# Nanobody substitutions against a group II intron maturase-specific domain

The target is a group II intron maturase-specific domain-containing protein from Bacteroidota.

Target sequence: MTFKSVVGIAQKLNPRIRGWINYYGKYRISNLHSVFKLVNLRLVRWARIRYKRYKTSIKRAYKWLTRVQQQYPYLFYHWQLGFLS

Starting nanobody, numbered sequentially along the chain: QVQLVESGGGLVQAGGSLRLSCAASGRLSSDSIVGWFRQAPGKEREIVGAIFWGDGDTYYADSVRGRVTISRDYAQNTVYLQMNSLKPEDTAVYYCAALDEDPDFADSIDGLRTYWGQGTQVTVSS

Structure prediction before any mutation:
Amino acid sequence: MTFKSVVGIAQKLNPRIRGWINYYGKYRISNLHSVFKLVNLRLVRWARIRYKRYKTSIKRAYKWLTRVQQQYPYLFYHWQLGFLS
Amino acid sequence: QVQLVESGGGLVQAGGSLRLSCAASGRLSSDSIVGWFRQAPGKEREIVGAIFWGDGDTYYADSVRGRVTISRDYAQNTVYLQMNSLKPEDTAVYYCAALDEDPDFADSIDGLRTYWGQGTQVTVSS
Repeated sequence: MTFKSVVGIAQKLNPRIRGWINYYGKYRISNLHSVFKLVNLRLVRWARIRYKRYKTSIKRAYKWLTRVQQQYPYLFYHWQLGFLS
Repeated sequence: QVQLVESGGGLVQAGGSLRLSCAASGRLSSDSIVGWFRQAPGKEREIVGAIFWGDGDTYYADSVRGRVTISRDYAQNTVYLQMNSLKPEDTAVYYCAALDEDPDFADSIDGLRTYWGQGTQVTVSS
């Protein structure tokens, strides 16, 4: 991902996230949990690439993700539904 | 379109080791992330760990830290989960899943894809 900000990533991904919820939500909730864990880990990777202070620590980048979720709980559609870090 | 196939599950005594494989039927992009998940009877599916295909960077859940290793083999298009010091509570169906970005469609909404395996059973006897 080459986006300059997490807001830009959310705008790109949210339509896809809504589609996955519609496809899996009735019958395959465990698949949704798995997908959203991977989406959150990809956001963590983006932060590690984007910010030098996170480059060597996935733990620090995960804490960054937690802070974003706390400050902007509606930024990503799956966060609104409780699929957090 | 990529399919994932898990293998390597089976029955093992407590304290033993197993290596699970997740073979992909097609090329994964350098931006792909492959995760290992498990689901014990009556429990929710939980992440075990993940590997970033391009650079091999890994993430491990706290519940398994120090007991598992995730690696990949580019030539075989395969991700491995090595599990050591197995306990009865590790008994579960183990799944791999991937989140992949197709470089040919990187700017399109269709360029981000998900893939799943069917699972492999691991049973750890006491």

All structures and binding outcomes described here are computed, not measured.

## F52->L and D100->F

Combining F52->L in CDR2 with D100->F in CDR3 is predicted to be strongly deleterious. In the parent sequence, F52 lies against target L41 and R45, while D100 makes no stable contact. Leucine gives up a flat aromatic face, and phenylalanine replaces a charge with hydrophobic bulk. The mutant cannot be placed reliably on the target, and either substitution could be responsible.

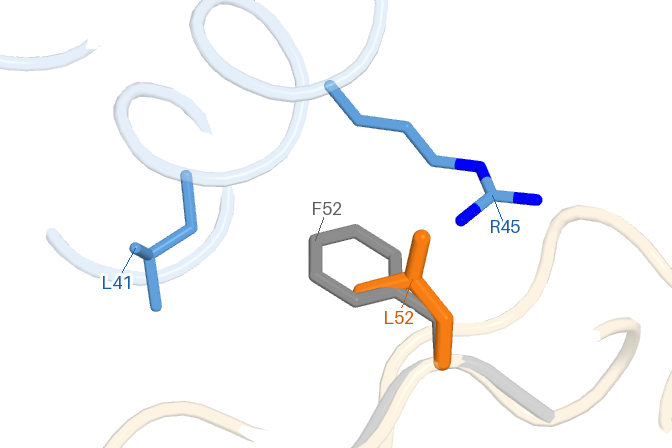
F52->L overlaid on the parent pose near target L41 and R45, with the old side chain gray, the new one orange and target residues blue. The close-ups each come from a single predicted structure, whose polar contacts are dashed; the description keeps to bonds found in a majority of the models.

## D55->E and Y59->W

The CDR2 pair D55->E and Y59->W is predicted to be deleterious. D55 forms a salt bridge with target R45, and Y59 touches target L41, I58 and Y62. Both substitutions keep the general chemistry but enlarge the side chain, so fit may be the problem. The mutant's pose is too uncertain to tell.

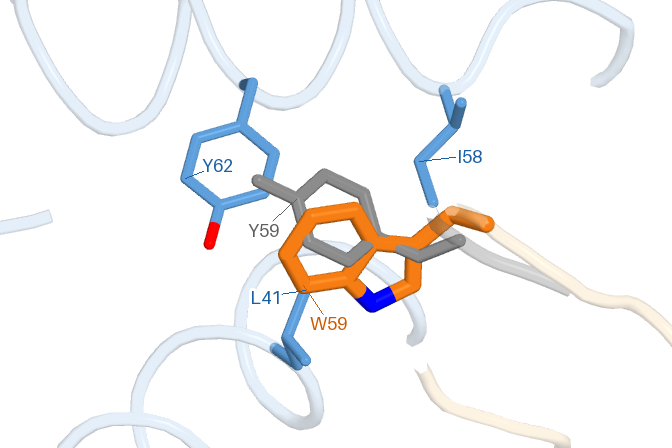
Y59->W overlaid on the parent pose, with target L41, I58 and Y62.

## E101->N

On its own, E101->N in CDR3 is predicted to be deleterious. E101 forms a salt bridge with target R42, which the shorter, uncharged asparagine cannot reproduce. No dependable pose emerges, but the result suggests that charge or reach matters here.

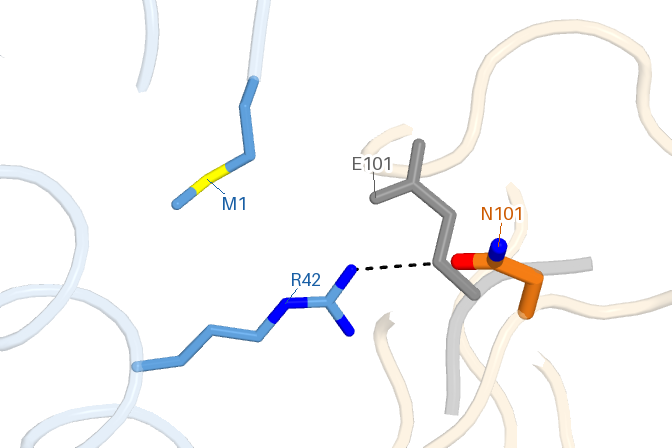
E101->N with target M1 and R42.

## L99->Y and D110->Y

A mutant with L99->Y and D110->Y, both in CDR3, is predicted to be strongly deleterious. L99 sits among hydrophobic target residues W20, L38 and V39, and D110 pairs with target R16. Tyrosine could crowd the first site and removes the charge at the second. The binding geometry is unresolved, and the two effects cannot be separated.

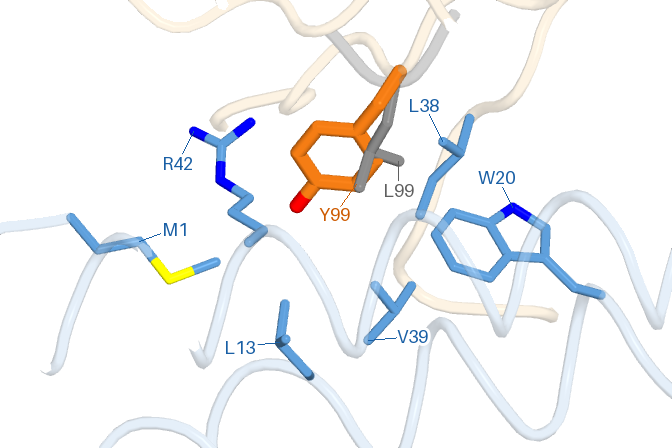
L99->Y overlaid on the parent pose, with target M1, L13, W20, L38, V39 and R42.

## I109->F

The CDR3 substitution I109->F is predicted to be strongly beneficial. I109 contributes only a backbone hydrogen bond to target R16, whereas F109 nestles against target I9, L13, R42 and W46. The ring probably covers a largely hydrophobic patch that isoleucine leaves unused. This appears to outweigh losing the contact of binder I33 with target L38 and the salt bridge of binder D110 with target R16. The mutant becomes the parent sequence.

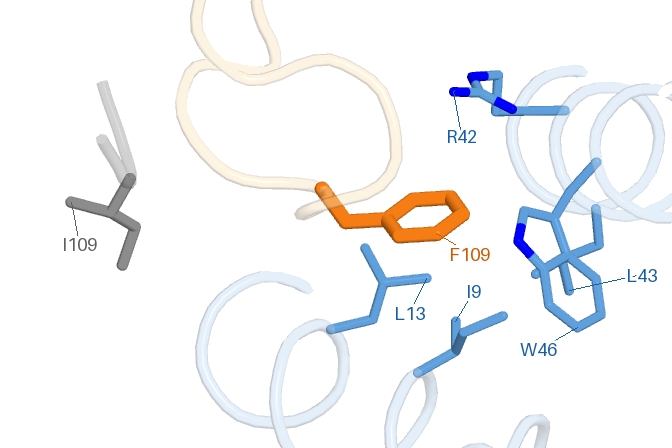
I109->F with the old binder overlaid on the new pose, showing target I9, L13, R42, L43 and W46.

## D31->N and T114->V

Together, D31->N in CDR1 and T114->V in CDR3 are predicted to be beneficial. In the current parent, D31 forms a salt bridge with target R45; N31 hydrogen bonds to that arginine and also rests against target R42. V114 keeps threonine's contacts with target W20 and V35, but swaps a hydroxyl for a methyl, which plausibly suits these nonpolar neighbors.

Elsewhere, binder D55 and D110 gain salt bridges with target R48 and K12, respectively, and F109 reaches target F3. Neither substitution can be credited alone, and both are carried forward.

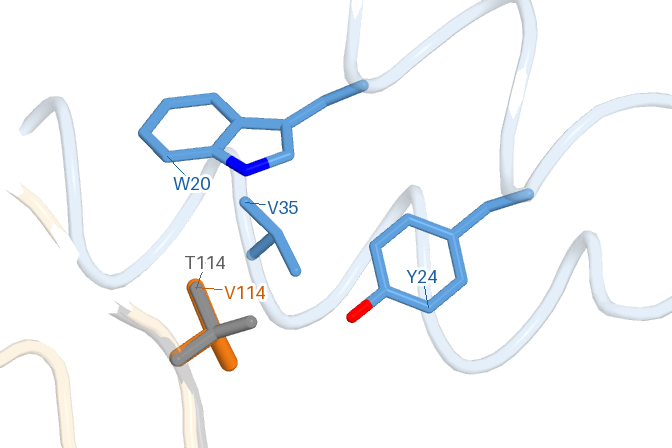
T114->V with target W20, Y24 and V35.

## S108->Y and L112->P

Introducing S108->Y and L112->P into CDR3 is predicted to be strongly deleterious. S108 only grazes target M1, F3 and K12, and Y108 finds no lasting contact. L112 touches target W20 and makes a backbone hydrogen bond to target R16. P112 keeps W20 and adds target Y23, but loses that bond, perhaps because proline constrains the backbone.

The pose moves, and binder N31, F52 and D55 lose interactions with target R45, I58 and R48, respectively. Changes in one loop can thus be felt across the interface.

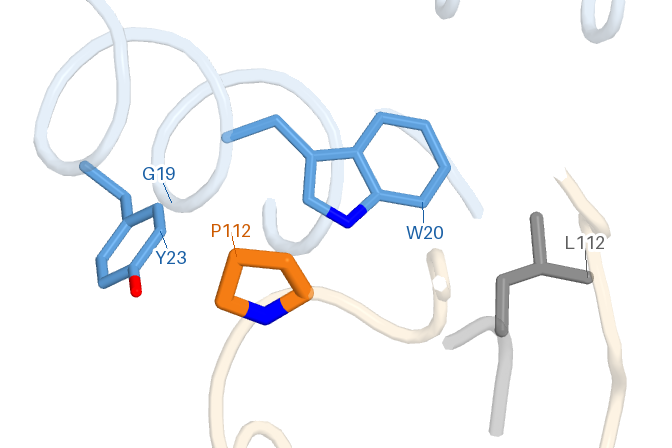
L112->P with the old binder overlaid on the new pose, showing target G19, W20 and Y23.

## Y59->E

In CDR2, Y59->E is predicted to be neutral. The tyrosine lies against target L41 and Y62, while glutamate merely brushes target I58. Binder F109 also loses contact with target L43, and D110 loses its salt bridge to target K12. These losses cost nothing apparent, so the ring at 59 seems dispensable. The parent sequence is retained.

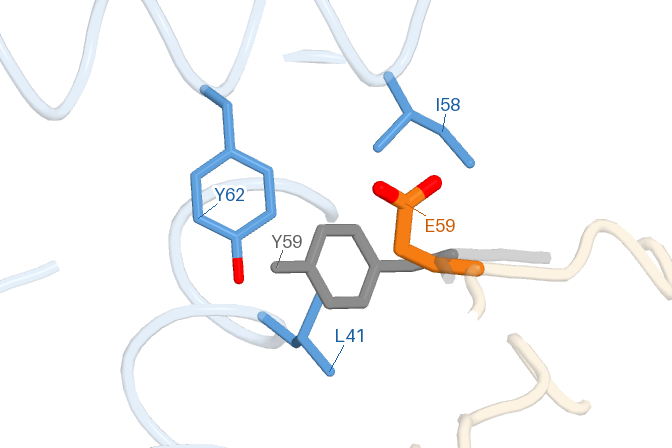
Y59->E with target L41, I58 and Y62.

## D57->P and V114->A

The combination of D57->P in CDR2 and V114->A in CDR3 is predicted to be neutral. D57 touches target I58 and forms a salt bridge with target R48; P57 only leans on R48. The smaller A114 keeps target V35 but loses W20. Binder D55 also loses its salt bridges to target R45 and R48, and W116 leaves target S34, while E101 gains packing against target R42. The contacts do not explain why so much is tolerated. Neither substitution is kept.

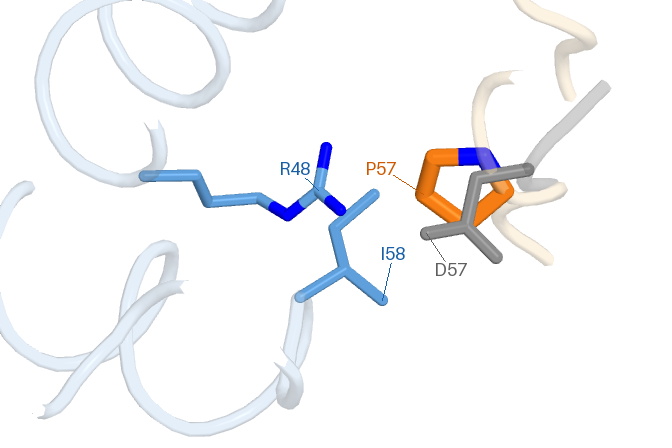
D57->P with target R48 and I58.

## D57->N

As a single substitution, D57->N is predicted to be strongly deleterious. Asparagine has nearly the shape of aspartate, yet N57 loses the salt bridge and the I58 contact, and scarcely reaches target R48. Lost charge is an incomplete explanation, because the mutant with uncharged P57 is predicted to be neutral.

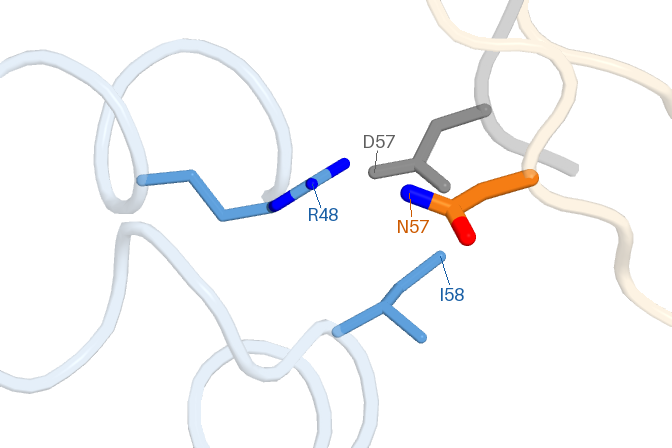
D57->N with target R48 and I58.

## L99->Y and D107->N

Pairing L99->Y with D107->N in CDR3 is predicted to be strongly deleterious, and yields no trustworthy pose. L99 now touches target R42 as well as W20, L38 and V39, and D107 forms a salt bridge with R42 that asparagine cannot make. Both mutants containing Y99 fare badly, which is consistent with crowding. However, each also removes an aspartate from a salt bridge, so tyrosine is not singled out.

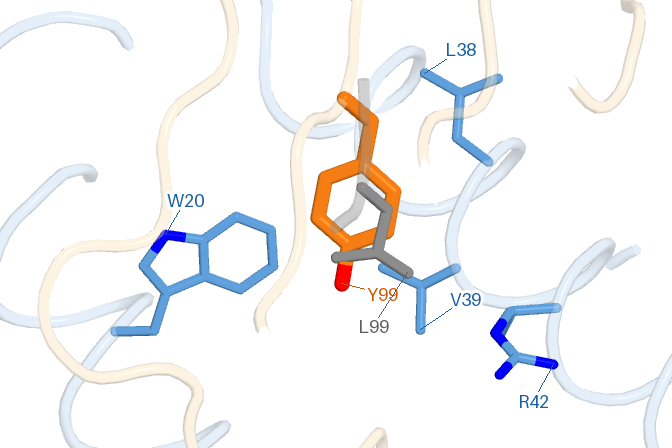
L99->Y with target W20, L38, V39 and R42.

## D57->N and A106->P

D57->N in CDR2 together with A106->P in CDR3 is predicted to be beneficial. N57 gives up the salt bridge but stays against target R48 and I58. Neither A106 nor P106 makes a persistent target contact. Binder F109 loses target L43, and D110 loses its salt bridge to target K12.

D57->N alone is predicted to be strongly deleterious in the same parent, so P106 makes the difference in this background. Proline may steady CDR3, though the contacts do not show how it helps. This mutant becomes the parent sequence.

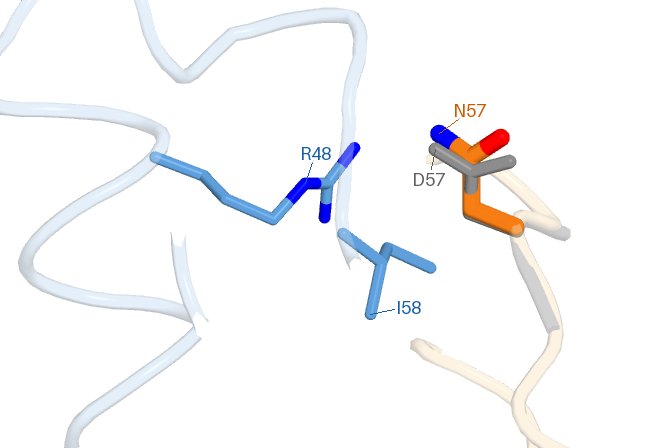
D57->N with target R48 and I58.

## N31->W and A50->I

The mutant carrying N31->W in CDR1 and A50->I in CDR2 is predicted to be strongly deleterious. Binder N31 touches target R42 and hydrogen bonds to target R45, while A50 just reaches target L41. Tryptophan removes the amide, and both substitutions add bulk that may not fit. With no reliable pose, the cause remains open.

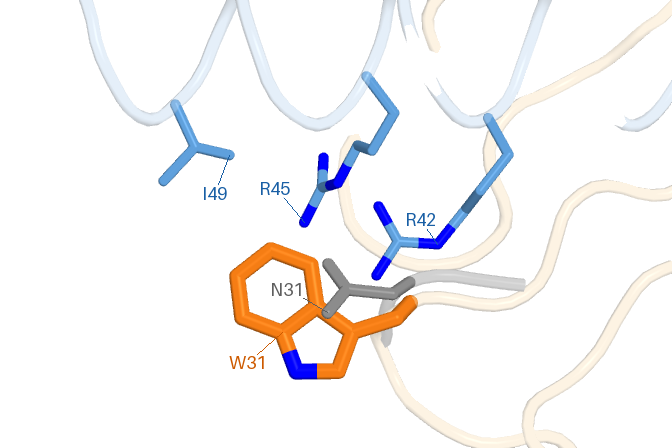
N31->W overlaid on the parent pose, with target R42, R45 and I49.

## I33->Q and F109->L

Making I33->Q in CDR1 alongside F109->L in CDR3 is predicted to be strongly deleterious. In the parent, I33 contacts target L38, L41 and R42, and F109 covers the patch around target W46. The mutant binds in a different modelled pose, with Q33 hydrogen bonding to target Y72 and L109 skimming target Q71. Weakening both hydrophobic contacts at once may release the original site.

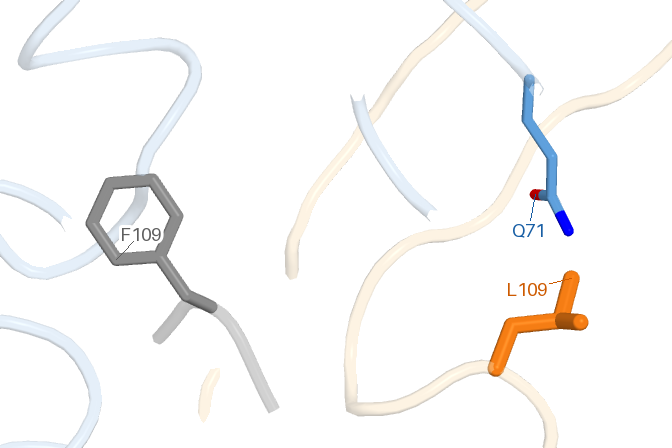
F109->L with the old binder overlaid on the new pose, showing target Q71.

## I33->M and L112->E

I33->M in CDR1 with L112->E in CDR3 is predicted to be strongly deleterious. M33 keeps isoleucine's partners, target L38, L41 and R42. E112 keeps target W20 and the backbone bond to R16, and adds target L13, while binder D110 loses contact with target K12. Such small changes do not explain the outcome. Placing a carboxylate beside nonpolar residues may be costly, as may methionine's flexibility.

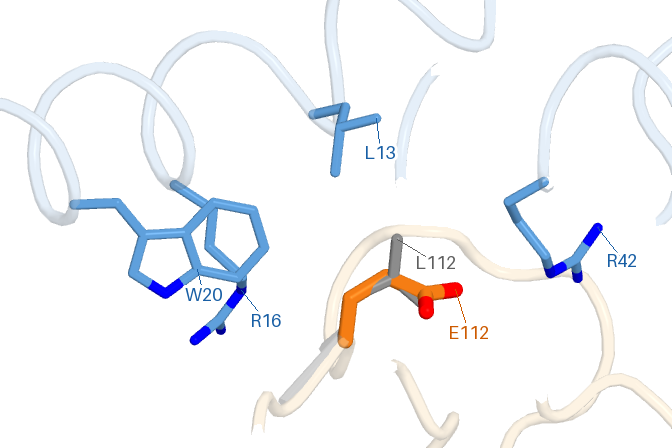
L112->E with target L13, R16, W20 and R42.

## G35->N and D110->K

The pair G35->N in CDR1 and D110->K in CDR3 is predicted to be strongly deleterious. G35 lies just within reach of target L38, where a side chain may lack room. D110 rests against target K12, which a lysine could repel. The mutant has no well-defined pose, so both explanations are tentative.

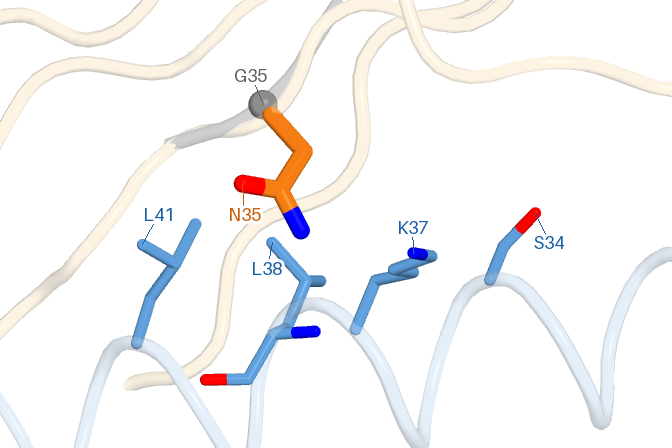
G35->N overlaid on the parent pose, with target S34, K37, L38 and L41.

## The final design and what this target wants

The best design carries D31->N, D57->N, A106->P, I109->F and T114->V. It has a confidently modelled interface and is predicted to be a large improvement on the start.

Final sequence: QVQLVESGGGLVQAGGSLRLSCAASGRLSSNSIVGWFRQAPGKEREIVGAIFWGDGNTYYADSVRGRVTISRDYAQNTVYLQMNSLKPEDTAVYYCAALDEDPDFPDSFDGLRVYWGQGTQVTVSS

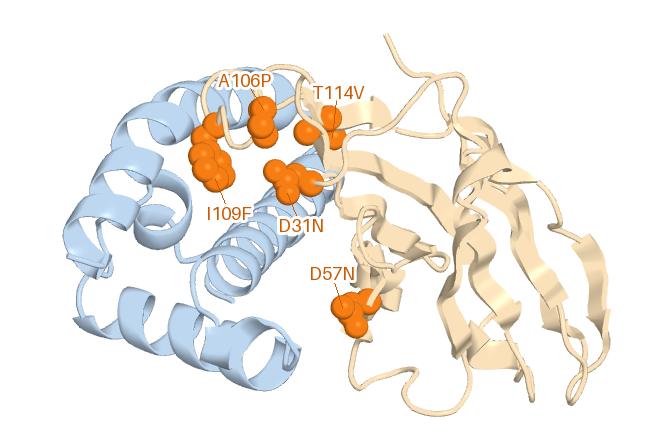
The final complex, with the target pale blue, the binder pale orange and side chains that differ from the start as orange spheres.

The predictions favor hydrophobic side chains fitted to the target's helices. The clearest case is an aromatic ring at binder position 109, against target I9, L13, R42 and W46. Binder L99, L112 and V114 gather around target W20, while I33 and F52 cover target L41. The framework contributes too, with binder F37 and W116 meeting target S34.

Around this core, the predictions favor acidic or polar partners for the target's arginines. Binder E101 and D107 pair with target R42, binder D55 pairs with target R45 and R48, and binder N31 hydrogen bonds to target R45. Of these, only E101 is tested alone. Not every salt bridge is needed: N57 is favored over aspartate, but only when accompanied by P106. Position 59 tolerates losing its ring.

The predictions disfavor removing the acid at 101. More tentatively, since the evidence comes from paired substitutions, they disfavor extra bulk at 31, 35, 50 and 99, glutamine or methionine at 33, leucine at 52 or 109, proline or glutamate at 112, and lysine or tyrosine at 110.